Client: The binder covers a mostly helical surface, plus a short loop, on an IS3/IS911 family transposase from Enterococcaceae.

The target is: MTQRYNQETRELVLQLNEQGQSVPSLAREYGISEATIYNWKKEYTPDEETGKSQADLRQMEKEMHRLRQENDILKKAITIFTKE

The starting antibody Fv is: VH: DVQLQESGPSLVKPSQTLSLTCSVTGDSFSSDSWSWIRKFPGNRLEYMGFVSYNGTTYYNPSLKSRISITRDTSKNQYYLDLNSVTTEDTATYYCANIRLDYWGQGTLVTVSA VL: DIVLTQSPATLSVTPGNSVSLSCRASQSVSKNLHWYQQKSHESPRLLIKYTSELQSGIPSRFSGSGSGTDFTLSINSVETEDFGMYFCQQDKFNPYTFGGGTKLEIK

This is the structural model for those sequences.
Amino acid sequence: MTQRYNQETRELVLQLNEQGQSVPSLAREYGISEATIYNWKKEYTPDEETGKSQADLRQMEKEMHRLRQENDILKKAITIFTKE
Amino acid sequence: DVQLQESGPSLVKPSQTLSLTCSVTGDSFSSDSWSWIRKFPGNRLEYMGFVSYNGTTYYNPSLKSRISITRDTSKNQYYLDLNSVTTEDTATYYCANIRLDYWGQGTLVTVSA
Amino acid sequence: DIVLTQSPATLSVTPGNSVSLSCRASQSVSKNLHWYQQKSHESPRLLIKYTSELQSGIPSRFSGSGSGTDFTLSINSVETEDFGMYFCQQDKFNPYTFGGGTKLEIK
């Protein structure tokens, strides 16, 4: 079961970690498991080569899927409109 | 309880790569994070870095371009590779969990021509 | 890096007497300061976690106090088995750092 945390808390914890605070220290201070913080680091840390995190890539995939669906709807509408 | 045991060569020549293995027995290897620490002659301890349970790493900036810490969860082992060693890398090397409450016995590695 | 300065470097004590070992941090590490004992040819042994939390199996004559930048390890009525090196260690900031150690020796 994944605990829900507000995104502001996650961003603060990851910012503090990037600034030099350790995961065990942050876990103790904020009452968050170390596992959760390491998962956040893996998911939200930008890749050095691309500049994109795993979360960024998932969001881009969701947006691409949504845009493909909208494109398909528009193509169908155009086909209907132009046949008549 | 967790037990850790370092293994690897006791003598390494300058410019070579120092490679050590830590074997972990007991529960929870795949759910914990694992560290390397070294103790120089003169009793100075230096934290080298860790590999986390999900594979992320942290390396002490003093070693950044020379250090690699990896793991093999199927063998319950994790590894230290330290490139381009000099005599100043002569130290006793310890493996430990990330909280530093379980330590291996340590292995002395001498870097000498 | 956080510098931990331990004093004194060497402390000679007659068994039965009490001692205090000092660790000072270059900036606040809040309560994230831990104490280790290391005897000759052994690995470090955790004594005190988070400033004052005595670890299982450690004699009650050991205690810790402090906060922020000033920390103390106290040994009440030192026994001959207590001599060796004592290190403080902080884990609030990466990289973790250790003090230079205090050698406790029998007078």

How should I read your answers?

Consultant: Every structure and binding effect here is computed, not measured. HC and LC mark the binder's heavy and light chains, each numbered sequentially, and unmarked residues are the target's. Each trial is compared with the baseline, the best design so far.

Client: The first trial puts proline in place of LC Tyr50, which rests against Arg28, and asparagine in place of LC Asp91, whose backbone hydrogen-bonds to Ser22. What's the effect on binding?

Consultant: Negative, and strongly so, in the prediction. No reliable pose emerges. Losing the ring against Arg28 may matter, but either edit could be responsible.

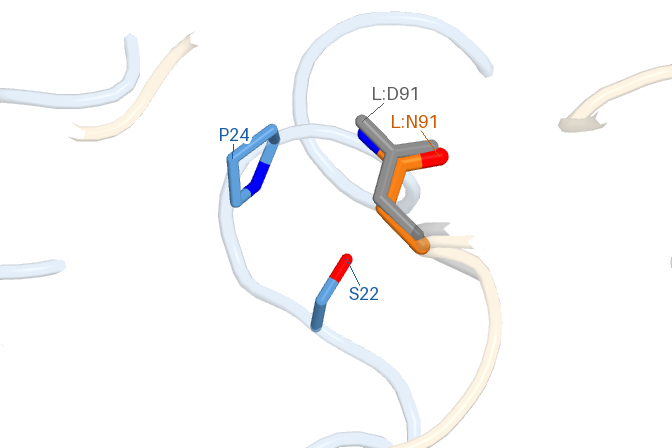
Asparagine in place of LC Asp91, overlaid on the earlier pose near Ser22 and Pro24, with the old side chain gray, the new orange and the target blue. Only one of the repeated predictions is pictured each time, with dashes for its possible hydrogen bonds; the text counts only contacts that most of the models share.

Client: Take tyrosine in place of LC Lys92, which salt-bridges to Glu29, and glutamate in place of LC Asn94, which touches Ser22. Their backbones bond to Ser22 and Gly20, respectively. Is this a worse binder?

Consultant: No, it is predicted to bind better, and both edits enter the baseline. The backbone bonds persist. The tyrosine lies against Gln21, Ser25 and Glu29 and hydrogen-bonds to each, reaching Ser25 through its backbone. That broader fit probably helps, though the glutamate may contribute.

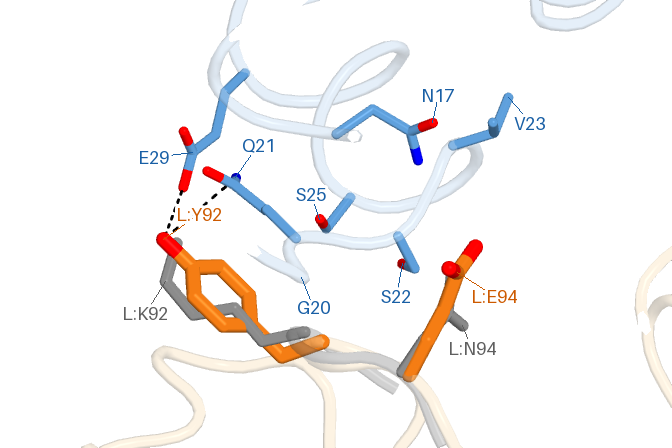
Tyrosine in place of LC Lys92 and glutamate in place of LC Asn94, beside Gly20, Gln21, Ser22, Ser25 and Glu29.

Client: Now aspartate in place of HC Tyr53, which contacts Ala35, Tyr38 and Asn39, and histidine in place of HC Arg99, which has no steady contact in this baseline. Will the target be bound less tightly?

Consultant: No, more tightly, the prediction says, so both stay. The histidine packs on Pro24 and hydrogen-bonds to Glu34, while HC Thr56 gains Tyr38. The aspartate only grazes the target, so the compact histidine ring is the likelier source of the gain.

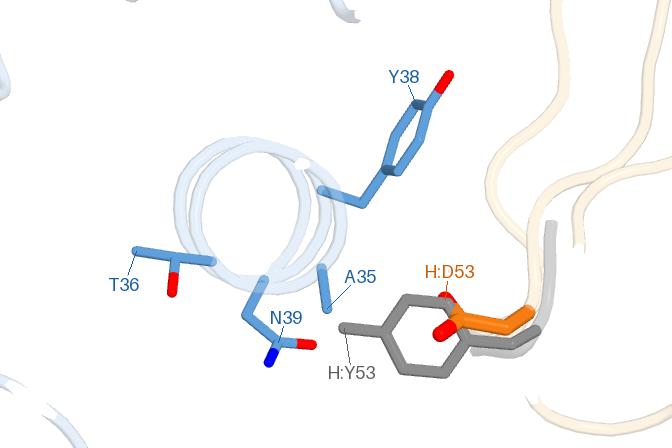
Aspartate in place of HC Tyr53, near Ala35, Tyr38 and Asn39.

Client: What's the effect of tyrosine in place of HC Ser52, which touches Tyr38, with leucine in place of LC Phe93, which skims Gly20 through Ser22?

Consultant: Neutral, as modelled, so the baseline stands. The tyrosine adds Ala35 and the leucine meets Gln21, but HC Asn54 loses its packing on Tyr38 and HC His99 leaves Pro24. Gains and losses seem to cancel.

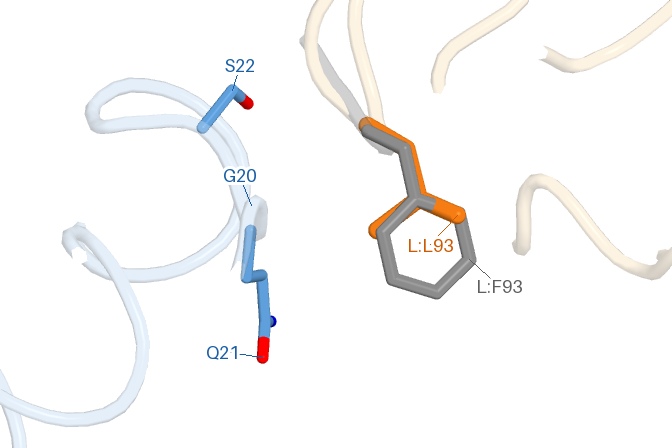
Leucine in place of LC Phe93, beside Gly20, Gln21 and Ser22.

Client: Consider histidine in place of HC Asn54, which hydrogen-bonds with Tyr38, Asn39 and Lys42, and threonine in place of LC Glu94, which contacts Gly20 and Ser22. Is binding worse?

Consultant: Yes, it is predicted to be far worse, with no dependable pose. The asparagine's small amide can both donate and accept hydrogen bonds, and a ring may not fit that network. The threonine's share is unknown.

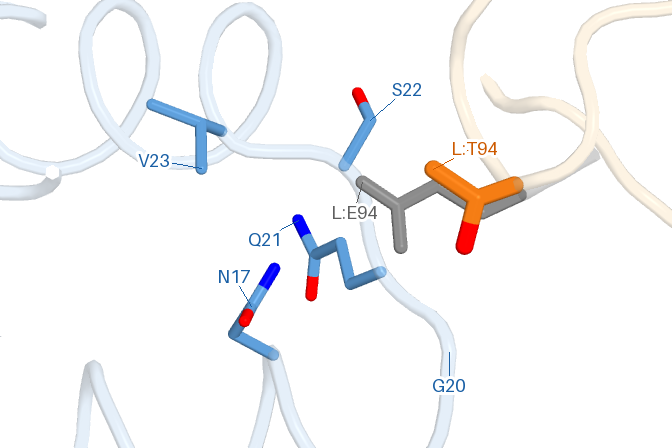
Threonine in place of LC Glu94, near Gly20, Gln21 and Ser22.

Client: Suppose we put glycine in place of both HC Ser52, against Tyr38, and LC Tyr50, against Arg28. Is the target held less tightly?

Consultant: Yes, much less tightly, by prediction, and the binder finds no convincing placement. Glycine removes both side chains and may loosen their loops. Both trials that remove LC Tyr50 fare badly, though neither isolates it.

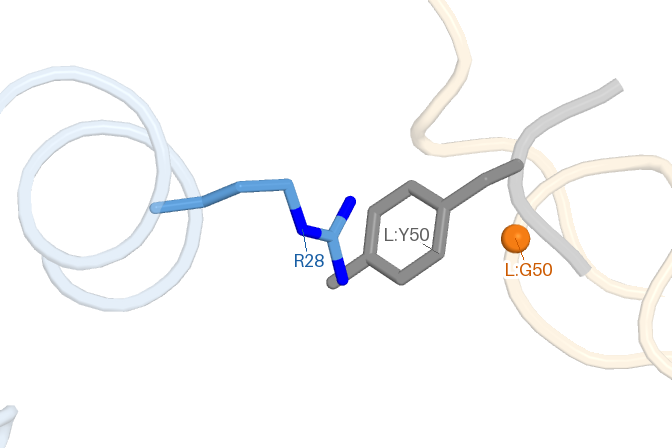
Glycine in place of LC Tyr50, beside Arg28.

Client: What's the effect of isoleucine in place of HC Ser33, which hardly reaches Tyr38, plus histidine again in place of HC Asn54, the partner of Tyr38, Asn39 and Lys42?

Consultant: Strongly negative, computationally. The isoleucine meets Tyr38, but HC Ser52 and HC Thr56 lose it, and the histidine keeps only the Asn39 bond. Large losses with different companion edits suggest that histidine is a poor substitute here.

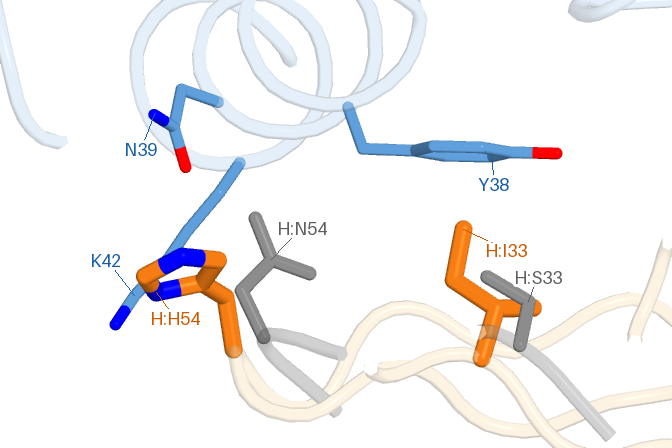
Histidine in place of HC Asn54 and isoleucine in place of HC Ser33, near Tyr38, Asn39 and Lys42.

Client: Try leucine in place of LC Tyr92, which spans Gln21, Ser25 and Glu29, and threonine in place of the lightly engaged LC Phe93. Is this a worse binder?

Consultant: Yes, it is expected to bind worse. Leucine keeps the backbone bonds and touches Gln21, but gives up the side-chain hydrogen bonds and the packing on Ser25 and Glu29. Threonine only brushes Gly20. This polar patch probably prefers a ring with a hydroxyl.

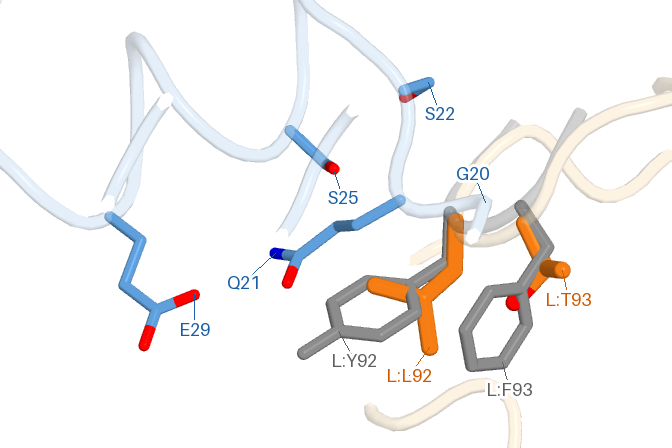
Leucine in place of LC Tyr92 and threonine in place of LC Phe93, near Gly20, Gln21, Ser25 and Glu29.

Client: Next, glycine in place of HC His99, which contacts Pro24 and Glu34, and lysine back in place of LC Tyr92, over Gln21, Ser25 and Glu29. Will the grip be less tight?

Consultant: Yes, the predicted grip weakens. Glycine makes no lasting contact, and lysine restores the Glu29 salt bridge but lacks the tyrosine's packing. An exposed charge pair, competing with water, apparently cannot repay the loss of both rings.

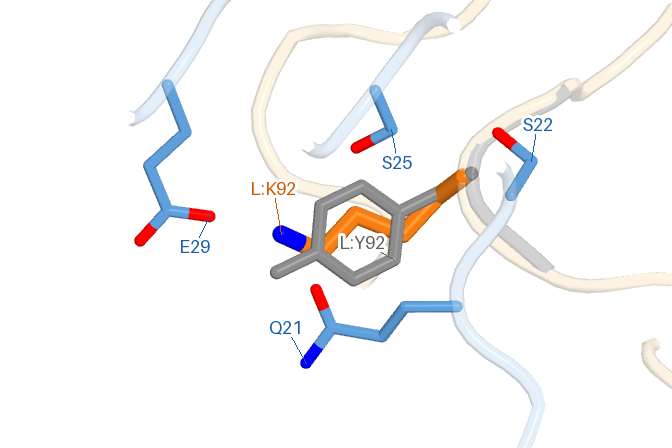
Lysine in place of LC Tyr92, near Gln21, Ser22, Ser25 and Glu29.

Client: What's the effect of phenylalanine in place of HC Thr56, on Tyr38, and histidine in place of LC Glu94, at Gly20 and Ser22?

Consultant: Negative, in the model. The histidine keeps those contacts and the phenylalanine adds Lys41, but HC Asn54 loses its hold on Lys42. The rigid phenyl ring may disturb that neighbor.

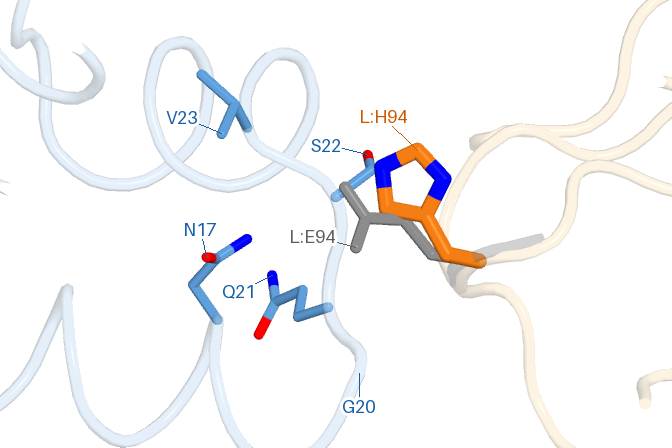
Histidine in place of LC Glu94, near Gly20, Gln21 and Ser22.

Client: How about aspartate in place of HC Phe50, which lies against Tyr38, and arginine in place of LC Tyr96, against Ser22? Does it bind worse?

Consultant: Yes, worse, as computed, and the pose shifts. The aspartate scarcely reaches Tyr38, the arginine moves to Pro24, and HC His99 loses Pro24. LC Tyr92 also drops its bonds to Gln21 and Glu29. Charged groups likely suit these uncharged surfaces less than rings do.

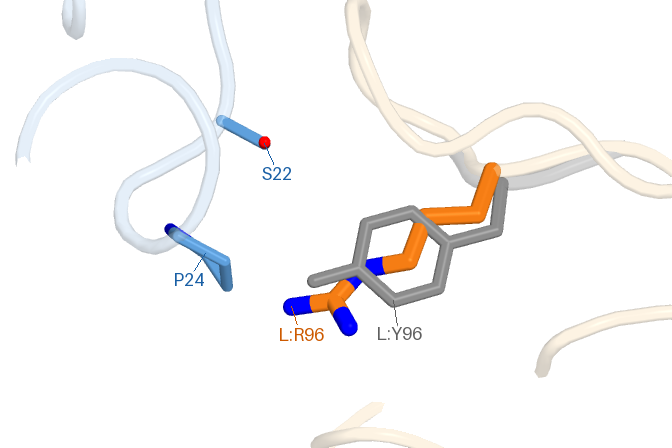
Arginine in place of LC Tyr96, beside Ser22 and Pro24.

Client: Take leucine in place of HC Thr56, on Tyr38, and phenylalanine in place of LC Tyr96, on Ser22. Will the target be bound less tightly?

Consultant: No, it is predicted to be bound more tightly, and both edits join the baseline. Leucine reaches Tyr38, Lys41 and Lys42, while phenylalanine covers Ser22 and Pro24. Lysine stems and proline rings are nonpolar, so the added packing plausibly outweighs LC Tyr92 losing Glu29.

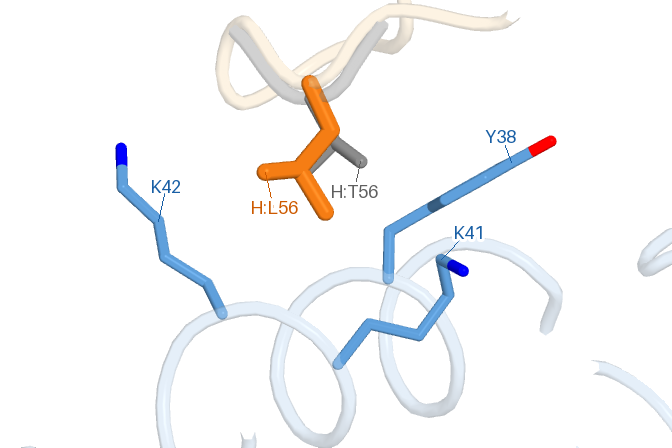
Leucine in place of HC Thr56, beside Tyr38, Lys41 and Lys42.

Client: What's the effect of arginine in place of HC Ser52, at Tyr38, and tryptophan in place of LC Phe96, at Ser22 and Pro24?

Consultant: Sharply negative, by prediction, with no trustworthy pose. Arginine may be repelled by Lys41 and Lys42, and tryptophan may crowd its site.

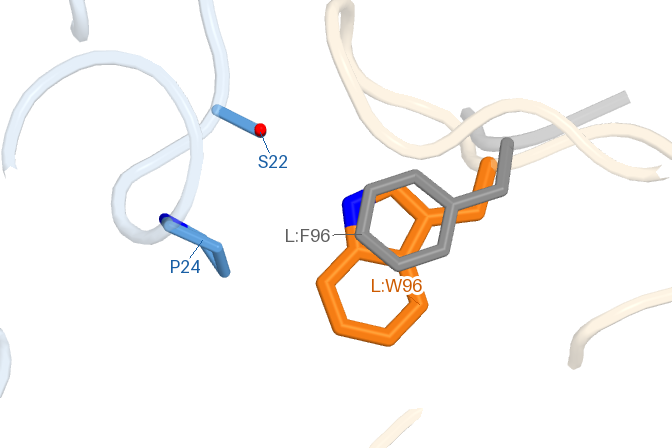
Tryptophan in place of LC Phe96, beside Ser22 and Pro24.

Client: Keep tryptophan in place of LC Phe96, but with glutamate in place of HC Ser52, so the same contacts are involved. Is this worse than the baseline?

Consultant: Yes, it is predicted to bind worse, though less severely. Both new residues keep the old contacts, but HC Leu56 loses Tyr38 and Lys42, and HC Asn54 stops packing on Tyr38. Only HC position 52 differs from the previous trial, so arginine is less favored there than glutamate, perhaps because of its charge.

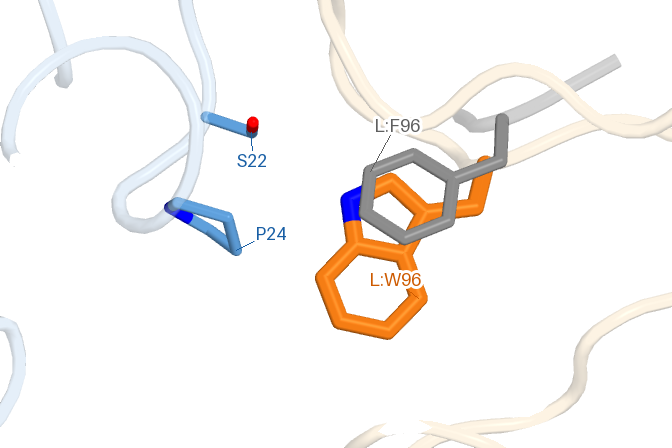
Tryptophan in place of LC Phe96 in this variant, near Ser22 and Pro24.

Client: Now aspartate in place of LC Asn32, which just brushes Ser25, and leucine in place of LC Phe93, which skims Gly20 through Ser22. Is binding less tight?

Consultant: Yes, far less tight in the prediction, which settles on no pose. Such faint contacts don't explain it. That leucine appears in an earlier neutral trial, so suspicion falls tentatively on the aspartate.

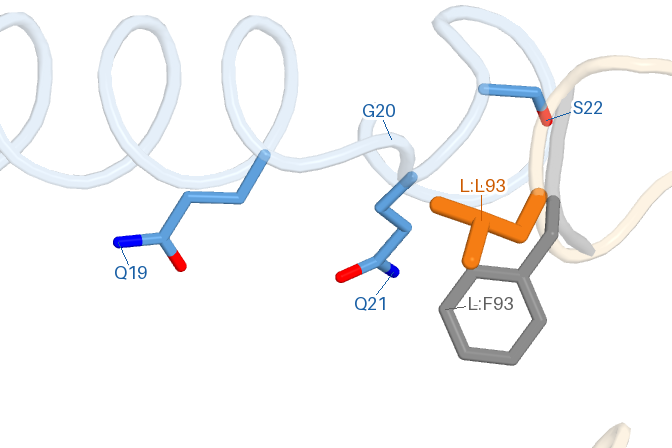
Leucine in place of LC Phe93, overlaid on the earlier pose near Gly20, Gln21 and Ser22.

Client: What's the effect of glycine in place of HC Leu56, on Tyr38, Lys41 and Lys42, with phenylalanine in place of LC Tyr92, on Gln21 and Ser25?

Consultant: Heavily negative, as modelled. Glycine loses steady contact, and HC Asn54 stops packing on Tyr38. Phenylalanine keeps its packing but cannot hydrogen-bond to Gln21. The missing leucine probably costs more, though the missing hydroxyl may add to it.

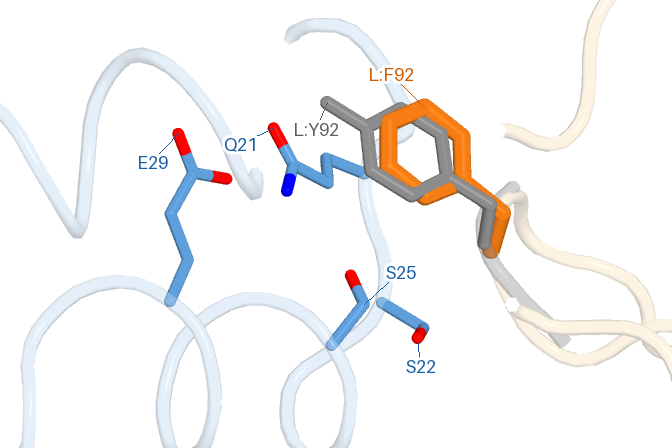
Phenylalanine in place of LC Tyr92, near Gln21, Ser22, Ser25 and Glu29.

Client: Which design comes out best?

Consultant: The one carrying HC Asp53, HC Leu56, HC His99, LC Tyr92, LC Glu94 and LC Phe96. It is predicted to bind far better than the start, with moderate confidence in its interface.

Its sequence is: VH: DVQLQESGPSLVKPSQTLSLTCSVTGDSFSSDSWSWIRKFPGNRLEYMGFVSDNGLTYYNPSLKSRISITRDTSKNQYYLDLNSVTTEDTATYYCANIHLDYWGQGTLVTVSA VL: DIVLTQSPATLSVTPGNSVSLSCRASQSVSKNLHWYQQKSHESPRLLIKYTSELQSGIPSRFSGSGSGTDFTLSINSVETEDFGMYFCQQDYFEPFTFGGGTKLEIK

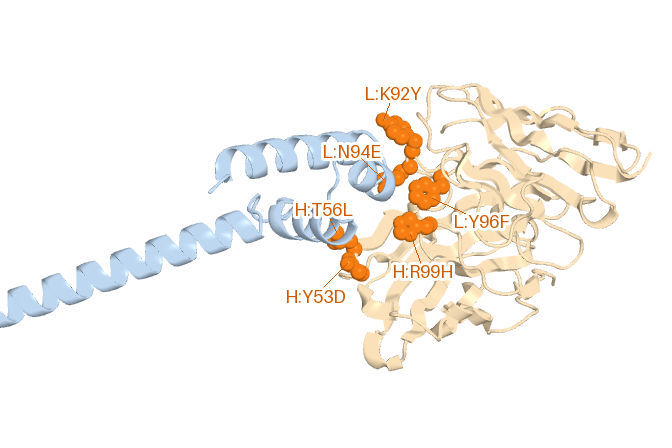
The final complex, with the target pale blue, the binder pale orange and side chains that differ from the start as orange spheres.

Client: So what does this target want from a binder?

Consultant: Around Tyr38, Asn39, Lys41 and Lys42, the predictions favor an aromatic HC Phe50, a small HC Ser52, a hydrogen-bonding HC Asn54 and an aliphatic HC Leu56. Pro24 takes packing from HC Ile98, LC Phe96 and HC His99, which also bonds to Glu34.

Along Gly20 through Ser25, they favor backbone bonds from LC positions 91, 92 and 94, with tyrosine at LC 92 for both ring and hydroxyl. Arg28 pairs with the ring of LC Tyr50 and the charge of LC Glu53.

They disfavor glycine at contact positions, histidine at HC 54, new charges at HC 50, HC 52 or LC 96, and possibly tryptophan at LC 96 or aspartate at LC 32. Because the edits come in pairs, most of these single-residue preferences remain inferences.